# Mutations in a nanobody against zebrafish glutathione-specific gamma-glutamylcyclotransferase 1

The target is glutathione-specific gamma-glutamylcyclotransferase 1 from Danio rerio.

Target sequence: MKPQDIVAGKSSLWIFGYGSLVWKPDFKYKRSKVGYIKGYKRRFWHGDNFHRGDDEMPGRVVTLIEEDDVCTWGVAFEVTGSQMEESLKYLNVREAVRGGYLTRAVDFFPRGTNQPPVQALVYIATPDNPIYLGPASTEEIASQIAVCKGNSGHNIEYLLRLAEFMRVSCPDVDDPHLFSIEAALLATIRPILLAA

Starting nanobody, numbered sequentially: EVQLVESGGGLVQPGGSLRLSCAASGFTFRLYNMGWFRQAPGQEREFVALIRWLKDKTDYSDSAKGRFTISRDNAKNTVYLQMNSLKPEDTGVYFCAAARFGRNLHSPSEYDYWGQGTQVTVSS

The two are predicted to dock like this:
Amino acid sequence: MKPQDIVAGKSSLWIFGYGSLVWKPDFKYKRSKVGYIKGYKRRFWHGDNFHRGDDEMPGRVVTLIEEDDVCTWGVAFEVTGSQMEESLKYLNVREAVRGGYLTRAVDFFPRGTNQPPVQALVYIATPDNPIYLGPASTEEIASQIAVCKGNSGHNIEYLLRLAEFMRVSCPDVDDPHLFSIEAALLATIRPILLAA
Amino acid sequence: EVQLVESGGGLVQPGGSLRLSCAASGFTFRLYNMGWFRQAPGQEREFVALIRWLKDKTDYSDSAKGRFTISRDNAKNTVYLQMNSLKPEDTGVYFCAAARFGRNLHSPSEYDYWGQGTQVTVSS
Repeated sequence: MKPQDIVAGKSSLWIFGYGSLVWKPDFKYKRSKVGYIKGYKRRFWHGDNFHRGDDEMPGRVVTLIEEDDVCTWGVAFEVTGSQMEESLKYLNVREAVRGGYLTRAVDFFPRGTNQPPVQALVYIATPDNPIYLGPASTEEIASQIAVCKGNSGHNIEYLLRLAEFMRVSCPDVDDPHLFSIEAALLATIRPILLAA
Repeated sequence: EVQLVESGGGLVQPGGSLRLSCAASGFTFRLYNMGWFRQAPGQEREFVALIRWLKDKTDYSDSAKGRFTISRDNAKNTVYLQMNSLKPEDTGVYFCAAARFGRNLHSPSEYDYWGQGTQVTVSS
């Protein structure tokens, strides 16, 4: 399904956030729900040369990778009317059309009993994106996060806020990739913090 | 094991051209900034050209601008230096270098890996 087919003719839609959107959506929405999508894993394999890094020292942020029998937890936001136009502008729909991102309709499963799934729009950076960094060890990813900053602040904040979301809103859910990077990051910066 | 292997050096008359190649292995080439440096006998290694991995952004020394062109081919893990209008003062050993990060890539100290060099001699 092409991006324009997903959004065309709709008066409302759900948007699934799995990175910074979980704490900083920066668009108006009607309501939000914590929950998950199936068939995708969250990986710090995408680069960022604006918010969490720059052209000379790109930061590490998340994307989604297809994988059977796994889930990714996040937040879905319902947008209606003019909120659809505003949210799509914020999500930089032009970047998805220029390549390197794809947009999909996925089933979103709200946390809790007796809530039916809803279709949600998700943005996914692909390996052909010019700033896609690809797989690396948790130590390499943490070392990069420890030193990168951009217009939205330090790359450290990005990782720590995502980890906090998981602890607070998804306390029974494990994310070994995220928490292993957090552990390596804290070990990397602990000597600096103690010296201060 | 990281390797950078330069080739394409040789003897050329003033005004001639050479194309240097540097084949890389042992690291993720597309994510590294690449540079060319040169060293004449009795001189320190000096910056010639660089190409950054992000957006293929290039920069040149004053002596190289307008005569030399750096380029890269990520499919072949290779960086090139096209040298035109060569002068006797271009004579020296040309080194390929790779750096993962760095803001001041004119400095040799910013580079993680170095090749062994290829000789370029410009004389009549």

All structures and binding outcomes here are computed predictions, not measurements.

## Variant 1: L54I and D56G

The CDR2 mutations L54I and D56G in the binder strengthen predicted binding. The original leucine rests against target N49, D55 and I131; isoleucine, branched nearer the backbone, keeps D55 and trades the others for P58. Binder position 56 makes no lasting contact either way, though glycine may help the loop turn. Their contributions cannot be separated, and both enter the reference, the best design so far.

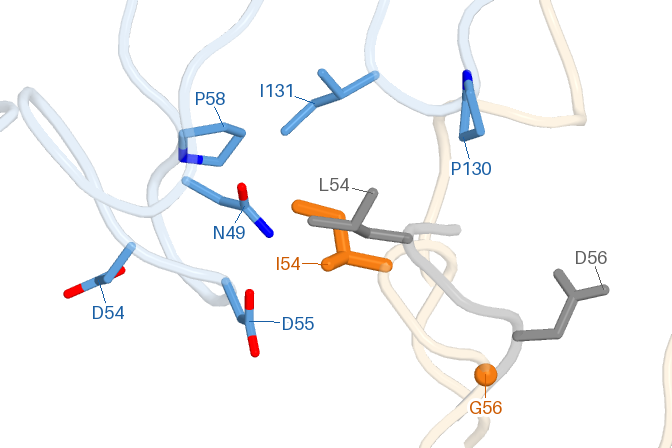
Binder L54I and D56G, with old side chains gray, new ones orange, and target residues including N49, D55, P58 and I131 blue. The close-ups each come from a single predicted structure, whose polar contacts are dashed; the text counts only contacts that most of the models share.

## Variant 2: R52H and K55Y

R52H with K55Y versus the reference: the predicted advantage goes to the reference. In CDR2, R52 forms a salt bridge with target E56, and K55 with target D55. Histidine loses contact, while tyrosine only grazes target N49 and D55. Binder W53 gains a hydrogen bond to the target D55 backbone, apparently too little to replace the charge pairs.

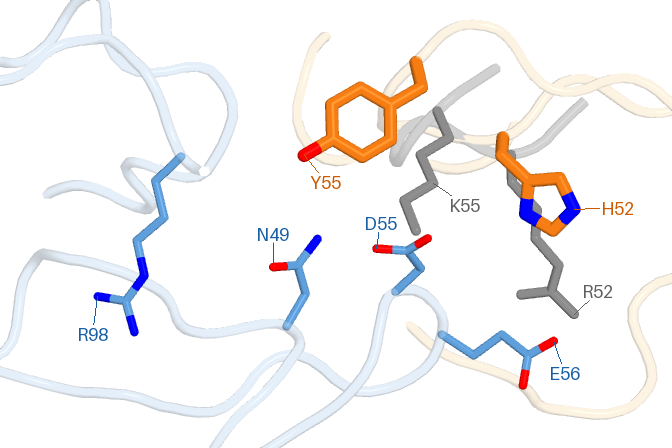
Binder R52H and K55Y with target N49, D55, E56 and R98.

## Variant 3: R30M and W53L

R30M with W53L is predicted to be strongly unfavorable. In the reference, CDR1 R30 hydrogen-bonds to the target Y132 backbone, and CDR2 W53 lies against target I131 and L133. The variant cannot be placed reliably. Losing a hydrogen-bond donor, a broad aromatic surface, or both could be responsible.

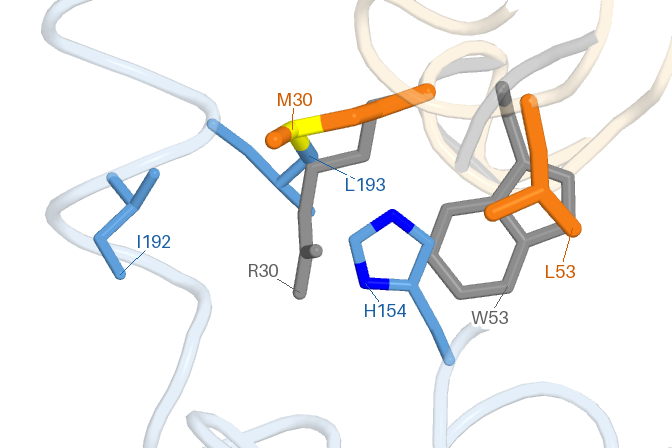
Binder R30M and W53L, with the old binder laid onto the new pose, beside target H154, I192 and L193.

## Variant 4: R52H and K55E

The CDR2 mutations R52H and K55E greatly weaken predicted binding. Both partners for target D55 and E56 disappear again, and this time no dependable binding mode emerges. Glutamate would bring negative charge to an acidic loop, so repulsion plausibly adds to the loss.

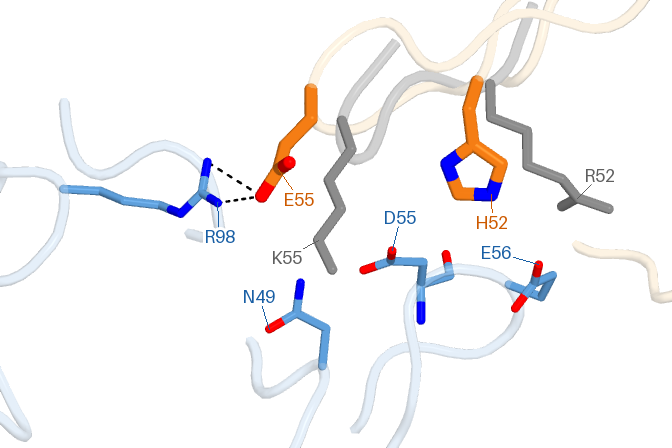
Binder R52H and K55E with target N49, D55, E56 and R98.

## Variant 5: A99V and S107D

A99V with S107D versus the reference: the variant has the advantage in modelled binding. Neither CDR3 position touches the target consistently before or after, so contacts do not explain the gain. An effect on loop shape is possible. Both mutations carry forward.

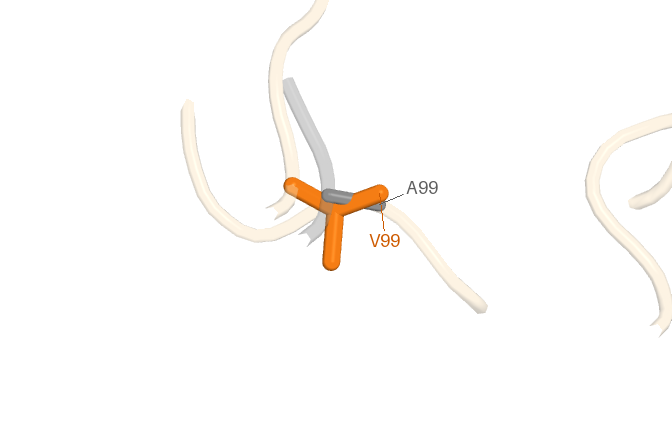
Binder A99V, with no target residue close enough to draw.

## Variant 6: H106N and D112S

H106N with D112S is computed to be unfavorable. Old and new residues at these CDR3 positions all lack persistent target contacts, leaving the loss unexplained. The reference stands.

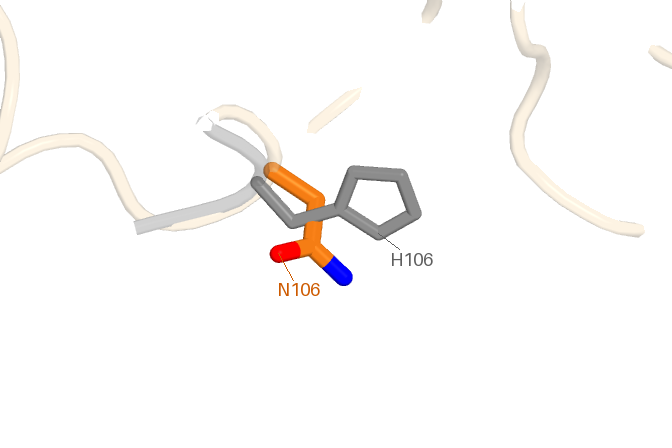
Binder H106N, with no target residue in drawing range.

## Variant 7: H106D

The CDR3 mutation H106D leaves predicted binding about as it is. Neither side chain engages the target, and the reference keeps histidine. This tolerance hints that D112S caused the preceding loss, although asparagine need not behave like aspartate.

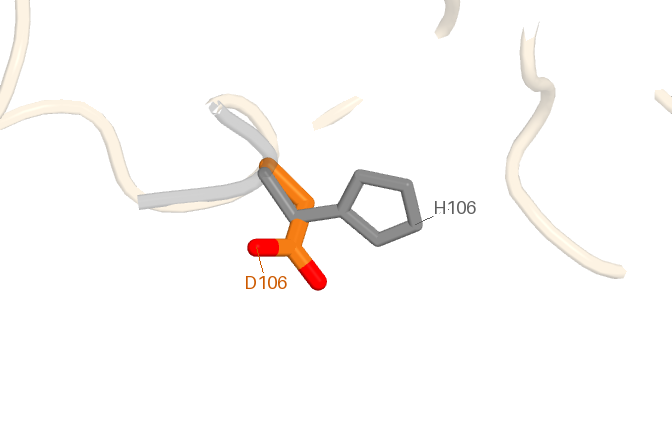
Binder H106D, with no target residue near enough to show.

## Variant 8: L31N and I54L

L31N with I54L versus the reference: roughly a tie in predicted binding. CDR1 L31 leans on target L133, whereas asparagine only brushes Y132 and L133. Leucine at binder position 54 recovers target N49 and I131 and gives up P58. The effects may be small or may cancel; neither mutation is kept.

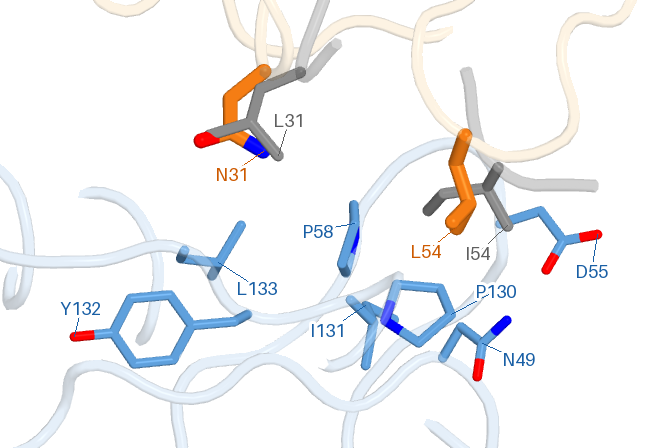
Binder L31N and I54L with target N49, D55, P58, I131, Y132 and L133.

## Variant 9: H106T and D107S

H106T with D107S has essentially no predicted effect, and the reference stays. Neither CDR3 position holds a target contact in either form. Since serine returns at binder position 107 without evident cost, A99V becomes the likelier source of the gain in variant 5, though it is not tested alone.

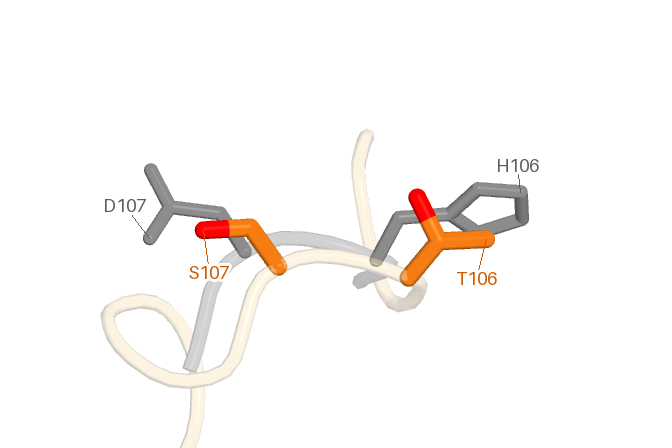
Binder H106T and D107S, with no target residue close enough to draw.

## Variant 10: F101H and R103Q

The CDR3 mutations F101H and R103Q sharply weaken modelled binding. In the reference, binder F101 sits against target M57, P58 and Q144, while binder R103 forms salt bridges with target D54 and E56 and touches M57. The variant's placement is uncertain. A more polar ring and a lost positive charge could each suit this surface poorly.

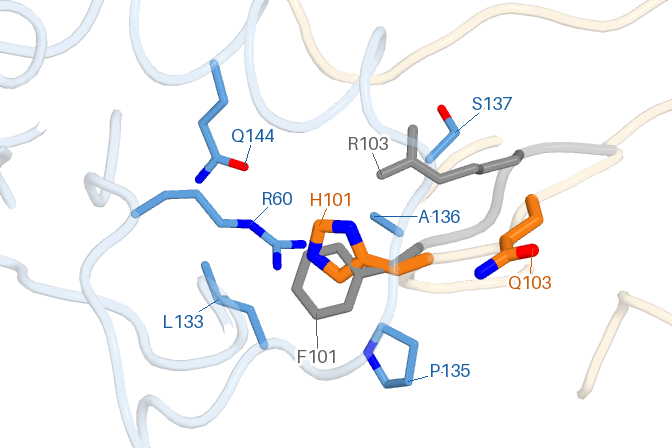
Binder F101H and R103Q, with the old binder laid onto the new pose, beside target R60, L133, P135 and Q144.

## Variant 11: F101M

F101M versus the reference: a large predicted advantage to the variant. Methionine in CDR3 meets the same target residues as phenylalanine, namely M57, P58 and Q144, so new partners do not account for the gain. Its flexible, nonpolar chain may fit among them better than a rigid ring. M101 joins the reference.

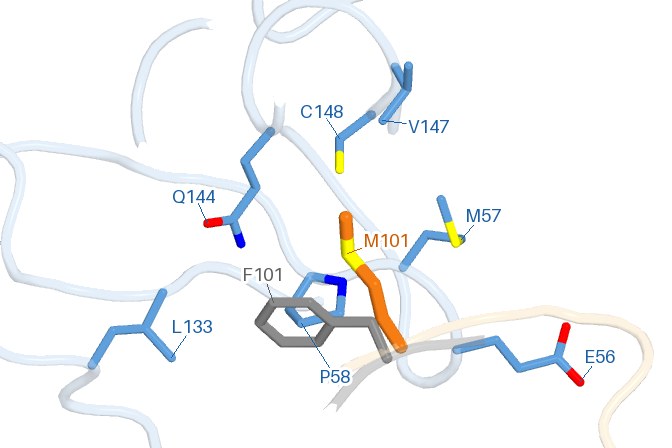
Binder F101M with target M57, P58, Q144, V147 and C148.

## Variant 12: I54Y and R103K

I54Y with R103K is predicted to be highly unfavorable. In the reference, binder I54 contacts target D55 and P58, and binder R103 pairs with target D54 and E56; the variant finds no trustworthy orientation. Tyrosine may crowd CDR2, or lysine, though still positive, may fail to span both acids as arginine does.

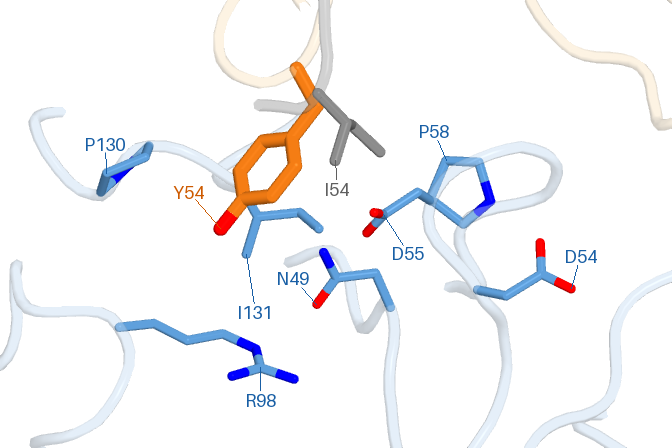
Binder I54Y with target N49, D54, D55, P58 and I131.

## Variant 13: R52Y and G102D

R52Y in CDR2 and G102D in CDR3 greatly weaken expected binding. Both original residues hold target E56, arginine through a salt bridge and glycine through a hydrogen bond between backbones. The new complex is too uncertain to read, but removing a positive charge and adding a negative one near E56 is a plausible cause. Aspartate may also distort the backbone.

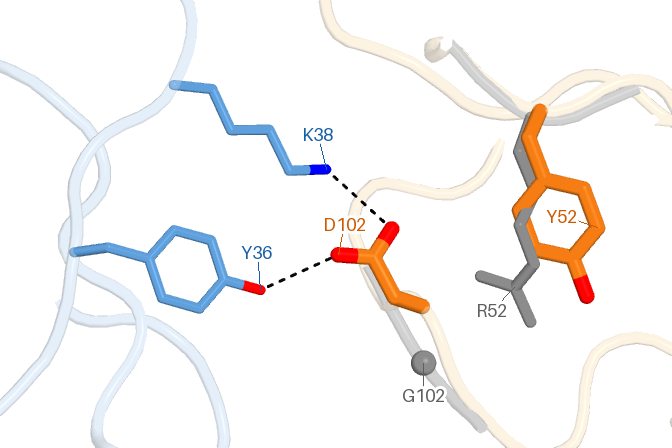
Binder R52Y and G102D, with the old binder laid onto the new pose, beside target Y36 and K38.

## Variant 14: N33T and M101F

N33T with M101F versus the reference: predicted binding favors the reference by far. CDR1 position 33 has no stable target contact with either residue. Phenylalanine retains target M57, P58 and Q144 as neighbors but undoes the gain isolated in variant 11. That probably explains much of the loss, while the share of N33T is unknown.

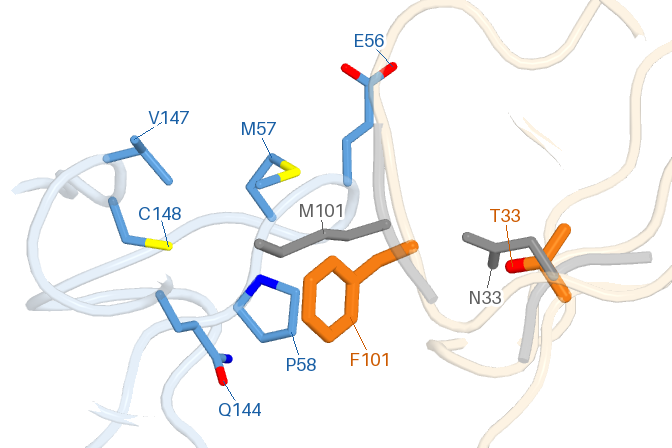
Binder N33T and M101F with target E56, M57, P58 and Q144.

## Variant 15: L31F and I54L

L31F with I54L is computed to be very unfavorable. Phenylalanine in CDR1 still meets target L133, and leucine in CDR2 exchanges target P58 for I131. Nearby, binder R30 shifts its hydrogen bond from the backbone of target Y132 to that of P130, and binder W53 loses target I131. Because I54L is tolerated in variant 8, the bulkier F31 is the likelier cause, though the backgrounds differ.

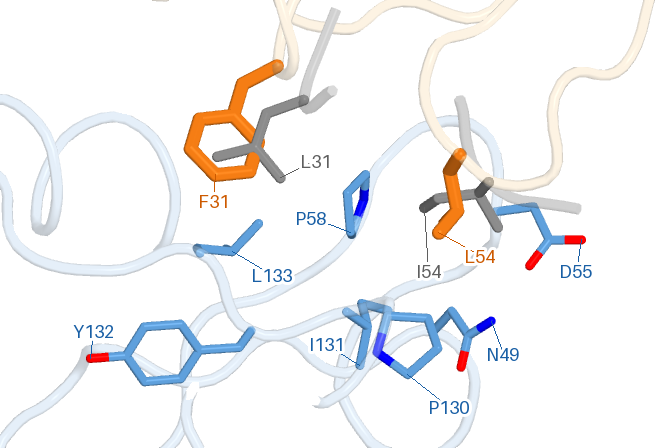
Binder L31F and I54L with target D55, P58, P130, I131, Y132 and L133.

## Variant 16: G56D and M101F

G56D in CDR2 and M101F in CDR3 weaken predicted binding by a wide margin. Binder position 56 still lacks a steady partner, and position 101 keeps its neighbors. However, binder L31 loses target L133, and binder G102 loses its backbone bond to target E56, while other contacts form. As in variant 14, losing methionine is the leading explanation. Neither mutation is kept.

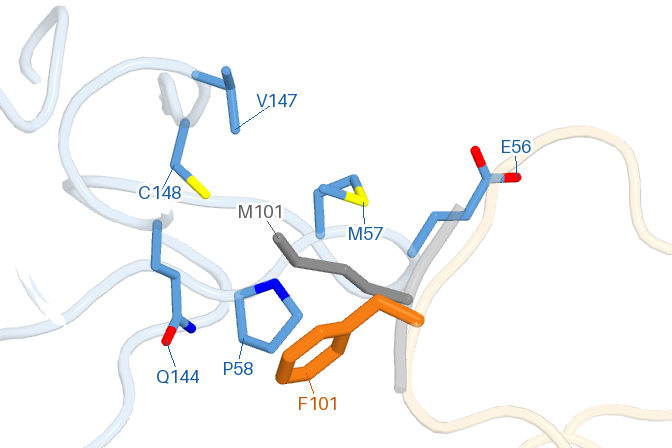
Binder M101F with target E56, M57, P58 and Q144.

## The final design

The best design is variant 11, which carries L54I, D56G, A99V, F101M and S107D. It is predicted to bind far better than the starting nanobody, with a confidently modelled interface.

Final sequence: EVQLVESGGGLVQPGGSLRLSCAASGFTFRLYNMGWFRQAPGQEREFVALIRWIKGKTDYSDSAKGRFTISRDNAKNTVYLQMNSLKPEDTGVYFCAAVRMGRNLHDPSEYDYWGQGTQVTVSS

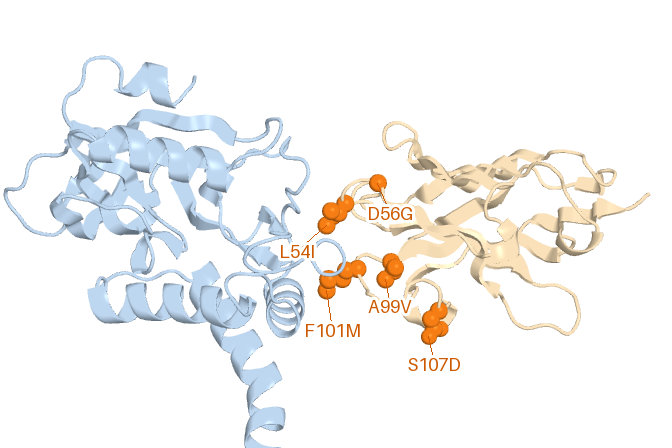
The final complex, with the target pale blue, the binder pale orange, and side chains that differ from the start as orange spheres.

## What this target wants from a binder

The predictions favor positive side chains facing the target's acidic loop: binder R52 for target E56, binder K55 for target D55, and binder R103 for target D54 and E56. Binder G102 adds a backbone bond to that loop. Binder R100 pairs with target E140 but also lies near the like-charged target R60, and its value is untested.

The clearest preference is for flexible methionine over phenylalanine at binder position 101, against target M57, P58 and Q144. The favored design also keeps aliphatic L31 and aromatic W53 against the target's I131 to L133 stretch, with binder R30 donating a hydrogen bond there, and a medium-sized aliphatic residue at binder position 54.

The predictions disfavor removing or reversing the positive charges that face the acidic loop. They also argue against aromatic bulk at binder positions 31 and 54, a smaller residue at 53, aspartate at 102 and lysine at 103. All of these cautions rest on paired mutations, so the individual effects remain inferences.